# Reading the interface between a minibinder and SdhE

The target is the FAD assembly factor SdhE.

Target sequence: MPDQSRLRGPRLGCILPGKFEEGSMVEQVELNRLFWHSRRGMLELDVLLVPFVQEVYATLNQVDRDLYVRLLTCEDQDMFGWFMERSESQDPELQRMVRMILDRVQPK

Starting binder sequence: PLFASPGNLSKAEFRRENAPMLRYFARLVRNVARRQGKSPAEAEALIEILIDRFYRRWLRLNQ

Every structure and every change in binding described here comes from prediction, not measurement.

## The face of helix 1

Problem: What happens to affinity for the target when N31->L is introduced into the binder?

Solution: Predicted affinity falls. Binder N31 rests against target V105 and hydrogen-bonds to its backbone. The leucine variant cannot be placed reliably on the target, perhaps because a hydrocarbon side chain cannot supply that bond. The starting design remains the incumbent, the best so far.

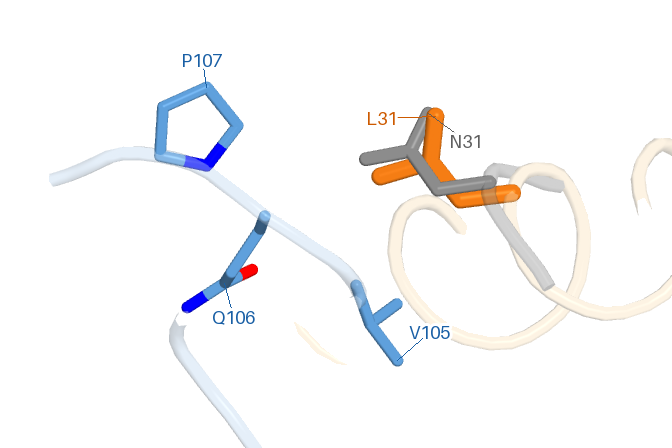
N31->L, with the old side chain in gray, the new one in orange and target V105, Q106 and P107 in blue. In every panel, a dashed line is a polar contact in that particular model; the discussion ignores those that don't recur across predictions.

Problem: How does L28->W affect the binder's recognition of the target?

Solution: Predicted recognition suffers, and the edit is dropped. Binder L28 nestles among target L48, L102, V105 and Q106, a largely hydrophobic patch. With tryptophan the binding geometry is uncertain, and its double ring may simply be too bulky.

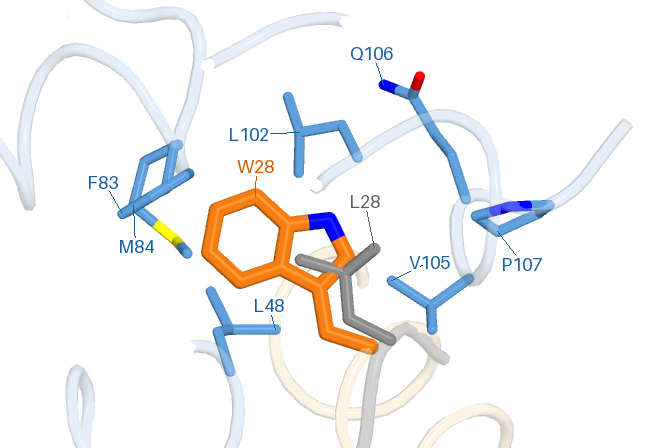
L28->W laid onto the incumbent's pose, near target L48, L102, V105 and Q106.

Problem: Is binding preserved, improved or reduced following Y24->R?

Solution: Reduced, in the prediction, so Y24 stays. This binder tyrosine lies against target M84 and Q106, and hydrogen-bonds to Q106 and the F83 backbone. The variant yields no dependable complex. Arginine can donate hydrogen bonds, but probably cannot reproduce the ring's fit.

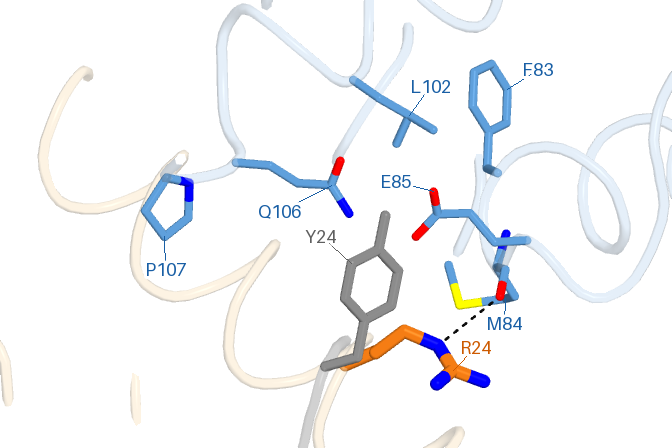
Y24->R beside target F83, M84 and Q106.

Problem: Should L28->A go into an affinity-maturation round?

Solution: No; it is predicted to undermine binding. The variant's placement is unclear, but a lone methyl group probably falls short of the hydrophobic target residues that leucine reaches.

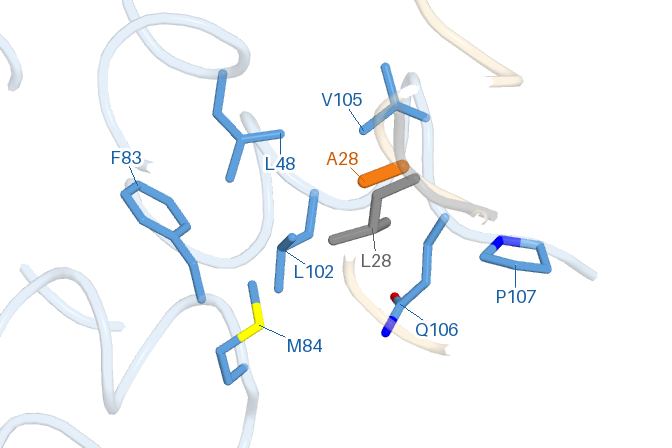
L28->A overlaid on the incumbent's pose, with target L48, L102 and V105.

Problem: Could L28->K strengthen the binder's hold on the target?

Solution: No, it is expected to reduce binding, and L28 is kept. No trustworthy arrangement emerges. Lysine has the length to reach target L48 and L102, but burying its charge among them would likely be costly.

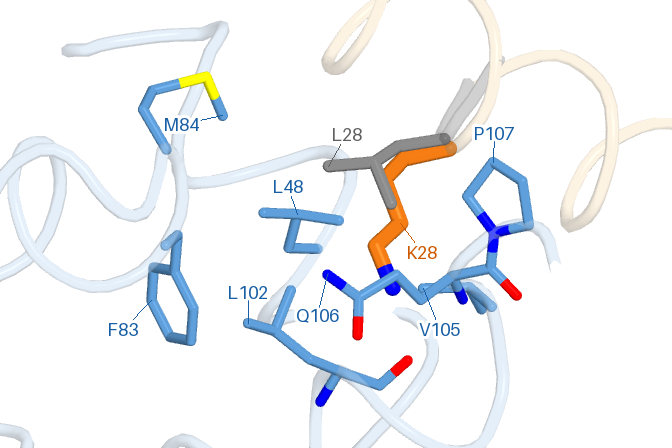
L28->K superimposed on the incumbent's pose, with target L48, L102 and V105.

## The binder's N-terminal loop

Problem: What does L2->M do to affinity?

Solution: Computed affinity holds steady, so the incumbent stands. Binder L2 only grazes target R86, and methionine makes no lasting contact. Elsewhere, binder R53 gains a salt bridge to target E44, without evident benefit.

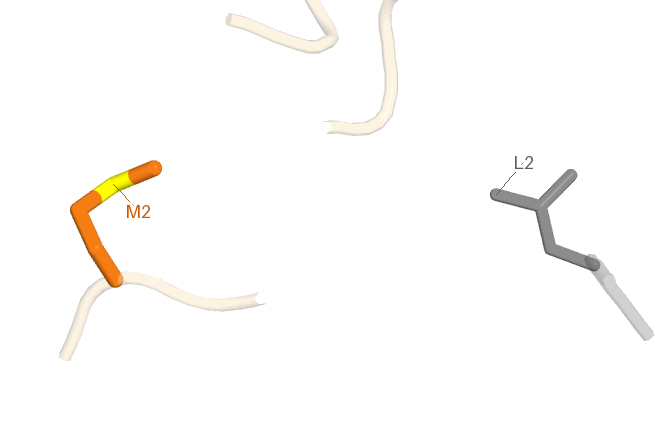
L2->M with the old binder laid onto the new pose and no target residue close enough to draw.

Problem: How well does the binder recognise the target after L2->P?

Solution: Predicted recognition looks essentially the same, and the edit is left behind. Proline finds no steady partner either, suggesting that this position contributes little. Binder R57 loses its salt bridge to target E44 at no apparent cost.

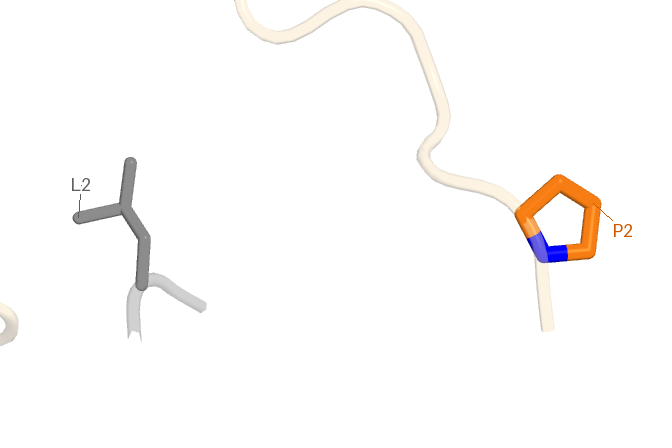
L2->P with the old binder overlaid on the new pose and no target residue within drawing range.

## Around target V105

Problem: Does N31->F preserve, improve or reduce binding?

Solution: It reduces modelled binding and is discarded. The variant has no convincing docked position. Like leucine, phenylalanine offers hydrophobic surface but no side-chain hydrogen bond to the backbone of target V105, which may explain both results.

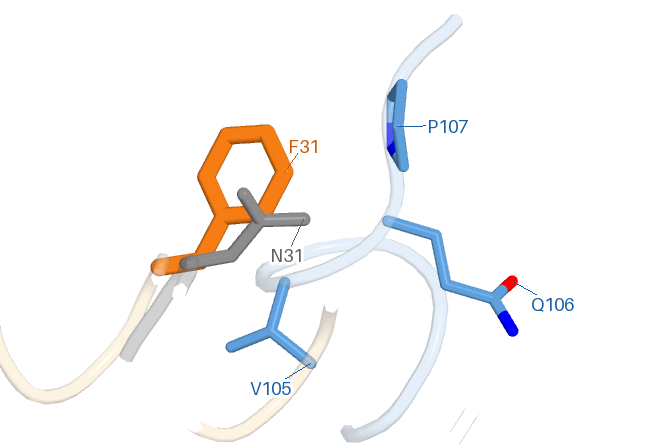
N31->F beside target V105, Q106 and P107.

Problem: Does L28->I belong in an affinity-maturation round?

Solution: It is optional; predicted binding seems unaffected, and the incumbent keeps leucine. Of the leucine's target partners, isoleucine retains only V105, while binder V32 picks up target V47 and binder R53 pairs with target E44. Set beside tryptophan, alanine and lysine, this trial suggests that position 28 needs a medium-sized aliphatic side chain.

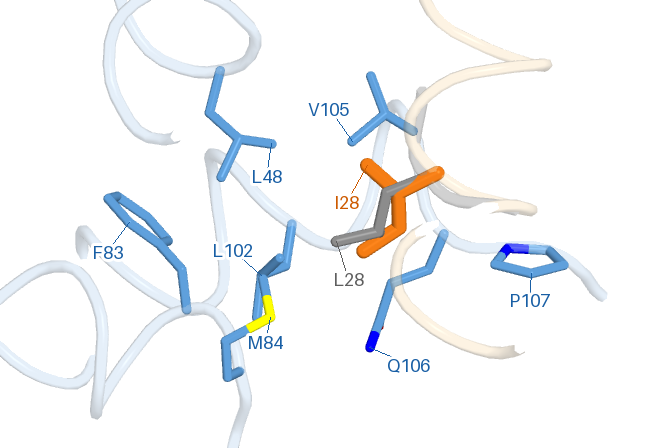
L28->I among target L48, L102, V105 and Q106.

## The polar edges of the interface

Problem: What happens to affinity with R57->D in the binder's helix 2?

Solution: Predicted affinity falls, so R57 remains. The arginine leans on target M42 and forms a salt bridge with target E44, whereas the aspartate variant cannot be positioned with confidence. Since L2->P loses that bridge harmlessly, the likelier causes are repulsion from E44 or lost packing against M42.

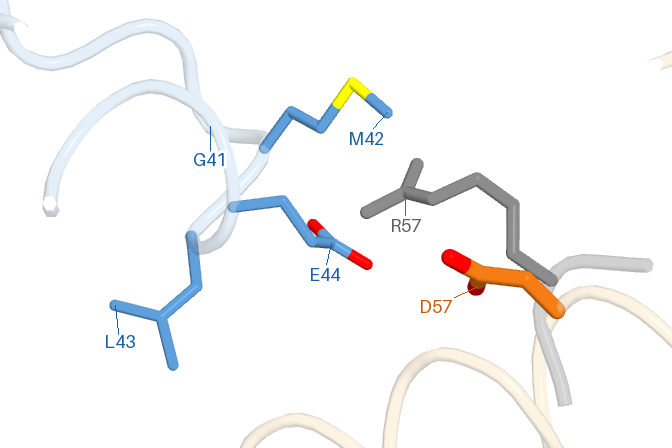
R57->D near target M42, L43 and E44.

Problem: What effect does N31->R have on recognition?

Solution: Recognition is predicted to suffer, and the incumbent is unchanged. No reliable pose shows what replaces the bond to target V105. With arginine failing alongside leucine and phenylalanine, the site appears to prefer a short polar group.

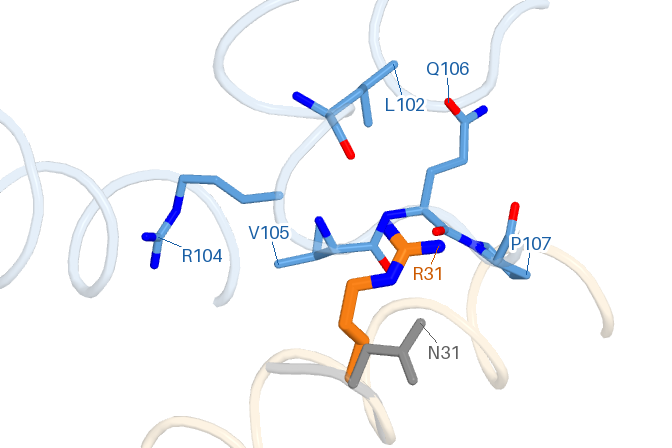
N31->R laid onto the incumbent's pose, near target R104, V105 and Q106.

## Along the target's helical stretch from L43 to E55

Problem: Is binding preserved, improved or reduced following F25->Y?

Solution: Improved, by prediction, and this variant becomes the incumbent. Binder F25, on helix 1, sits against target E44 and M84. Tyrosine keeps both, reaches target F80 and hydrogen-bonds to the E44 backbone, presumably through its hydroxyl. Binder R53 also bridges to E44, but that occurs in neutral trials too, so the tyrosine's own contacts are the more plausible cause.

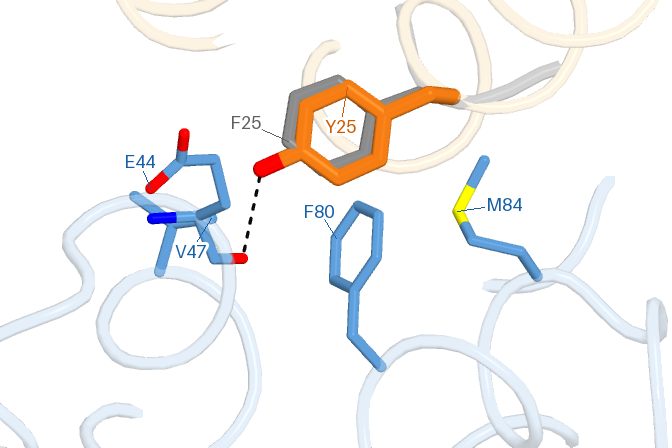
F25->Y among target E44, V47, F80 and M84.

Problem: Should Q36->I be taken into affinity maturation?

Solution: No; it severely undermines predicted binding. In the incumbent, Q36 on helix 1 lies against target P51, while the variant's placement is unresolved. That contact alone hardly explains so large a loss, though a branched, nonpolar side chain may be ill suited near target Q54 and E55.

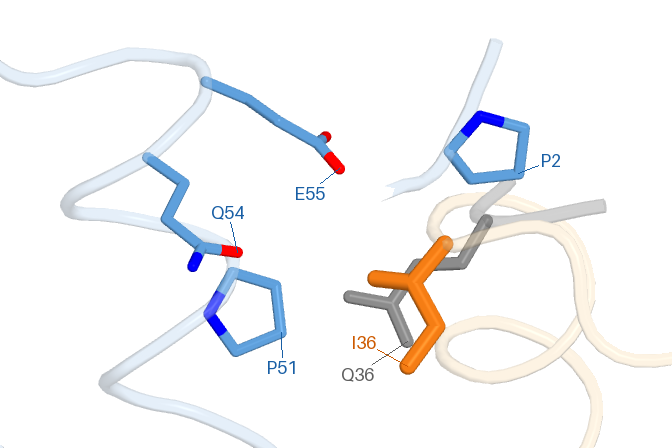
Q36->I overlaid on the incumbent's pose, with target P51, Q54 and E55.

Problem: Could L50->R boost binding?

Solution: No, it is expected to reduce binding sharply, and L50 stays. This helix 2 leucine covers target L43, E44 and V47. Although arginine could in principle pair with E44, no credible complex results. A long, charged side chain probably disrupts the hydrophobic fit against L43 and V47.

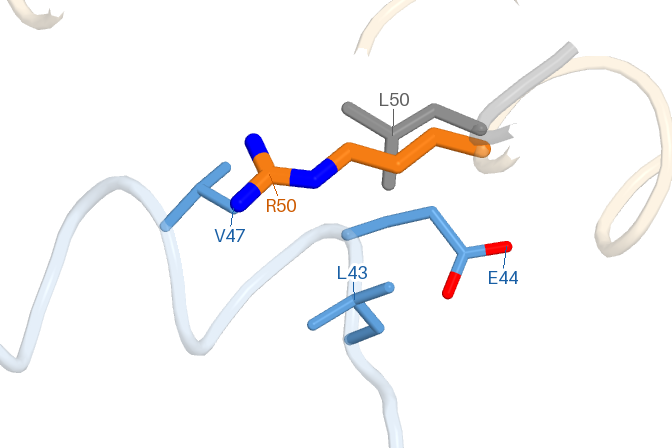
L50->R superimposed on the incumbent's pose, with target L43, E44 and V47.

Problem: What happens to affinity when Y25->L is introduced?

Solution: Computed affinity falls steeply, so tyrosine is retained. The variant's contacts cannot be read reliably. Leucine lacks both the ring that meets target F80 and M84 and a hydroxyl for the E44 backbone. The order of tyrosine, phenylalanine, then leucine suggests that both features count.

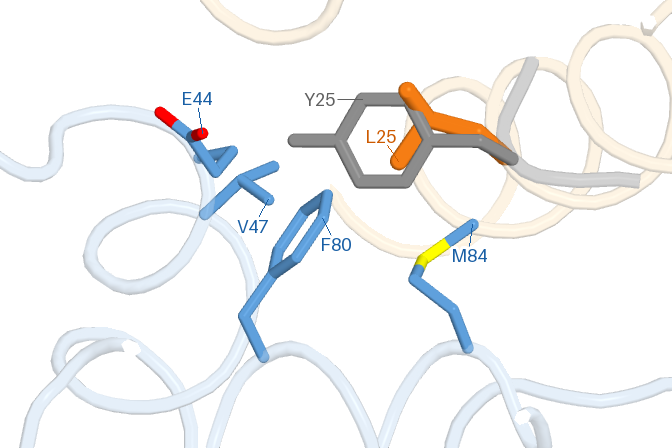
Y25->L beside target E44, F80 and M84.

## The C-terminal end of helix 1

Problem: How does A33->Q affect recognition of the target?

Solution: Predicted recognition improves greatly, and the edit joins F25->Y in the incumbent. Neither alanine nor glutamine makes steady contact with the target, so direct contacts do not explain the gain. Nearby, binder Q36 acquires a hydrogen bond to target E55. An indirect effect on how the helix sits is possible, but unproven.

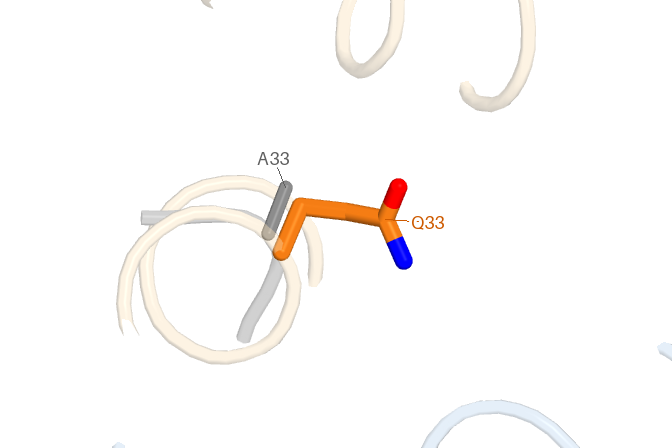
A33->Q, with no target residue near enough to be drawn.

## Around target F80 and M84

Problem: Does F54->M leave binding preserved, improved or reduced?

Solution: Improved, as modelled, and the edit is carried forward. In the incumbent, F54 on helix 2 touches only target F80. Methionine keeps that contact, settles against target E44 and hydrogen-bonds to it through the binder's backbone. Its flexible side chain may permit a closer fit than the rigid ring.

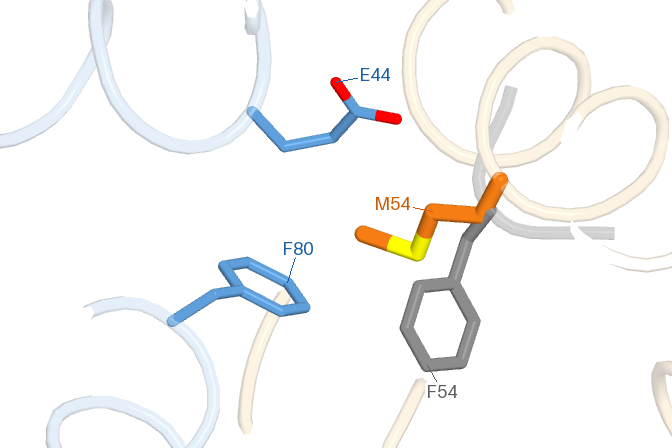
F54->M beside target E44 and F80.

Problem: Should Y24->L go into an affinity-maturation round?

Solution: No; it weakens predicted binding. The incumbent's Y24 contacts target M84, E85 and Q106, and hydrogen-bonds to Q106 and the F83 backbone. Leucine holds on to M84 alone. Binder R27 also loses target P107, while binder R35 comes against target R104. Together with Y24->R, this suggests that the site rewards ring packing combined with hydrogen bonding.

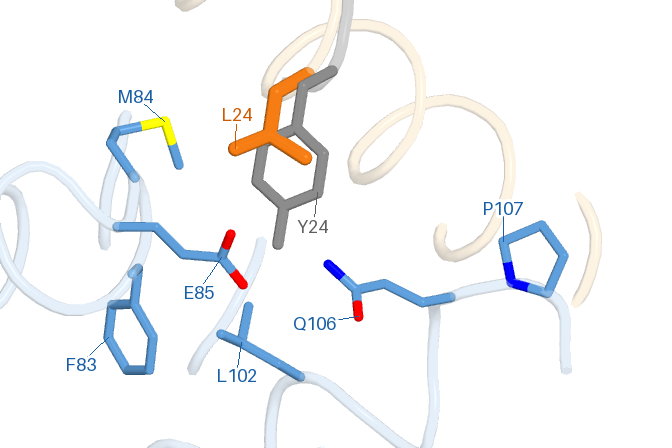
Y24->L near target F83, M84, E85 and Q106.

## What SdhE wants from a binder

The best design carries F25->Y + A33->Q + F54->M. Its interface is modelled with confidence, and it is predicted to bind far better than the start.

Final sequence: PLFASPGNLSKAEFRRENAPMLRYYARLVRNVQRRQGKSPAEAEALIEILIDRMYRRWLRLNQ

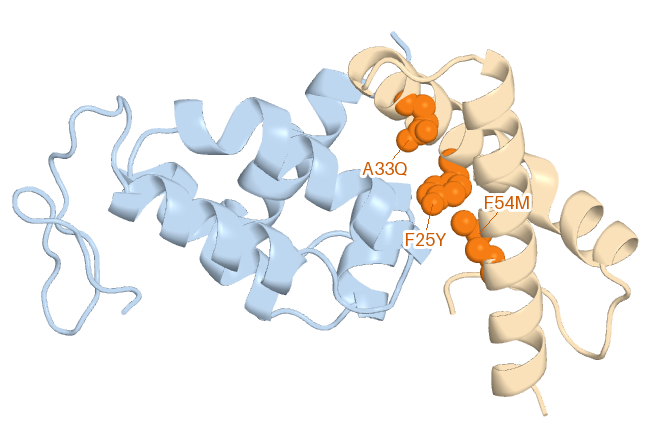
The whole final complex, with the target in pale blue, the binder in pale orange and the side chains of F25->Y + A33->Q + F54->M as orange spheres.

The predictions favor hydrophobic packing supported by hydrogen bonds to the target's backbone. On binder helix 1, that means tyrosines at 24 and 25, which share target M84 and bond to the backbones of F83 and E44 respectively. Position 28 suits leucine or isoleucine, and position 31 suits asparagine, both facing target V105. Glutamine is favored at 36, beside target P51 and E55, and at 33, for reasons that remain unclear.

On binder helix 2, the predictions favor leucine at 50 against target L43 and V47, methionine at 54 against E44 and F80, and arginine at 57 beside M42 and E44. Binder position 2 tolerates both substitutions tried.

They argue against positive charge at binder positions 28 and 50, negative charge at 57, and very small or very large side chains at 28. They also disfavor giving up either tyrosine ring, or trading the amides at 31 and 36 for hydrophobic groups.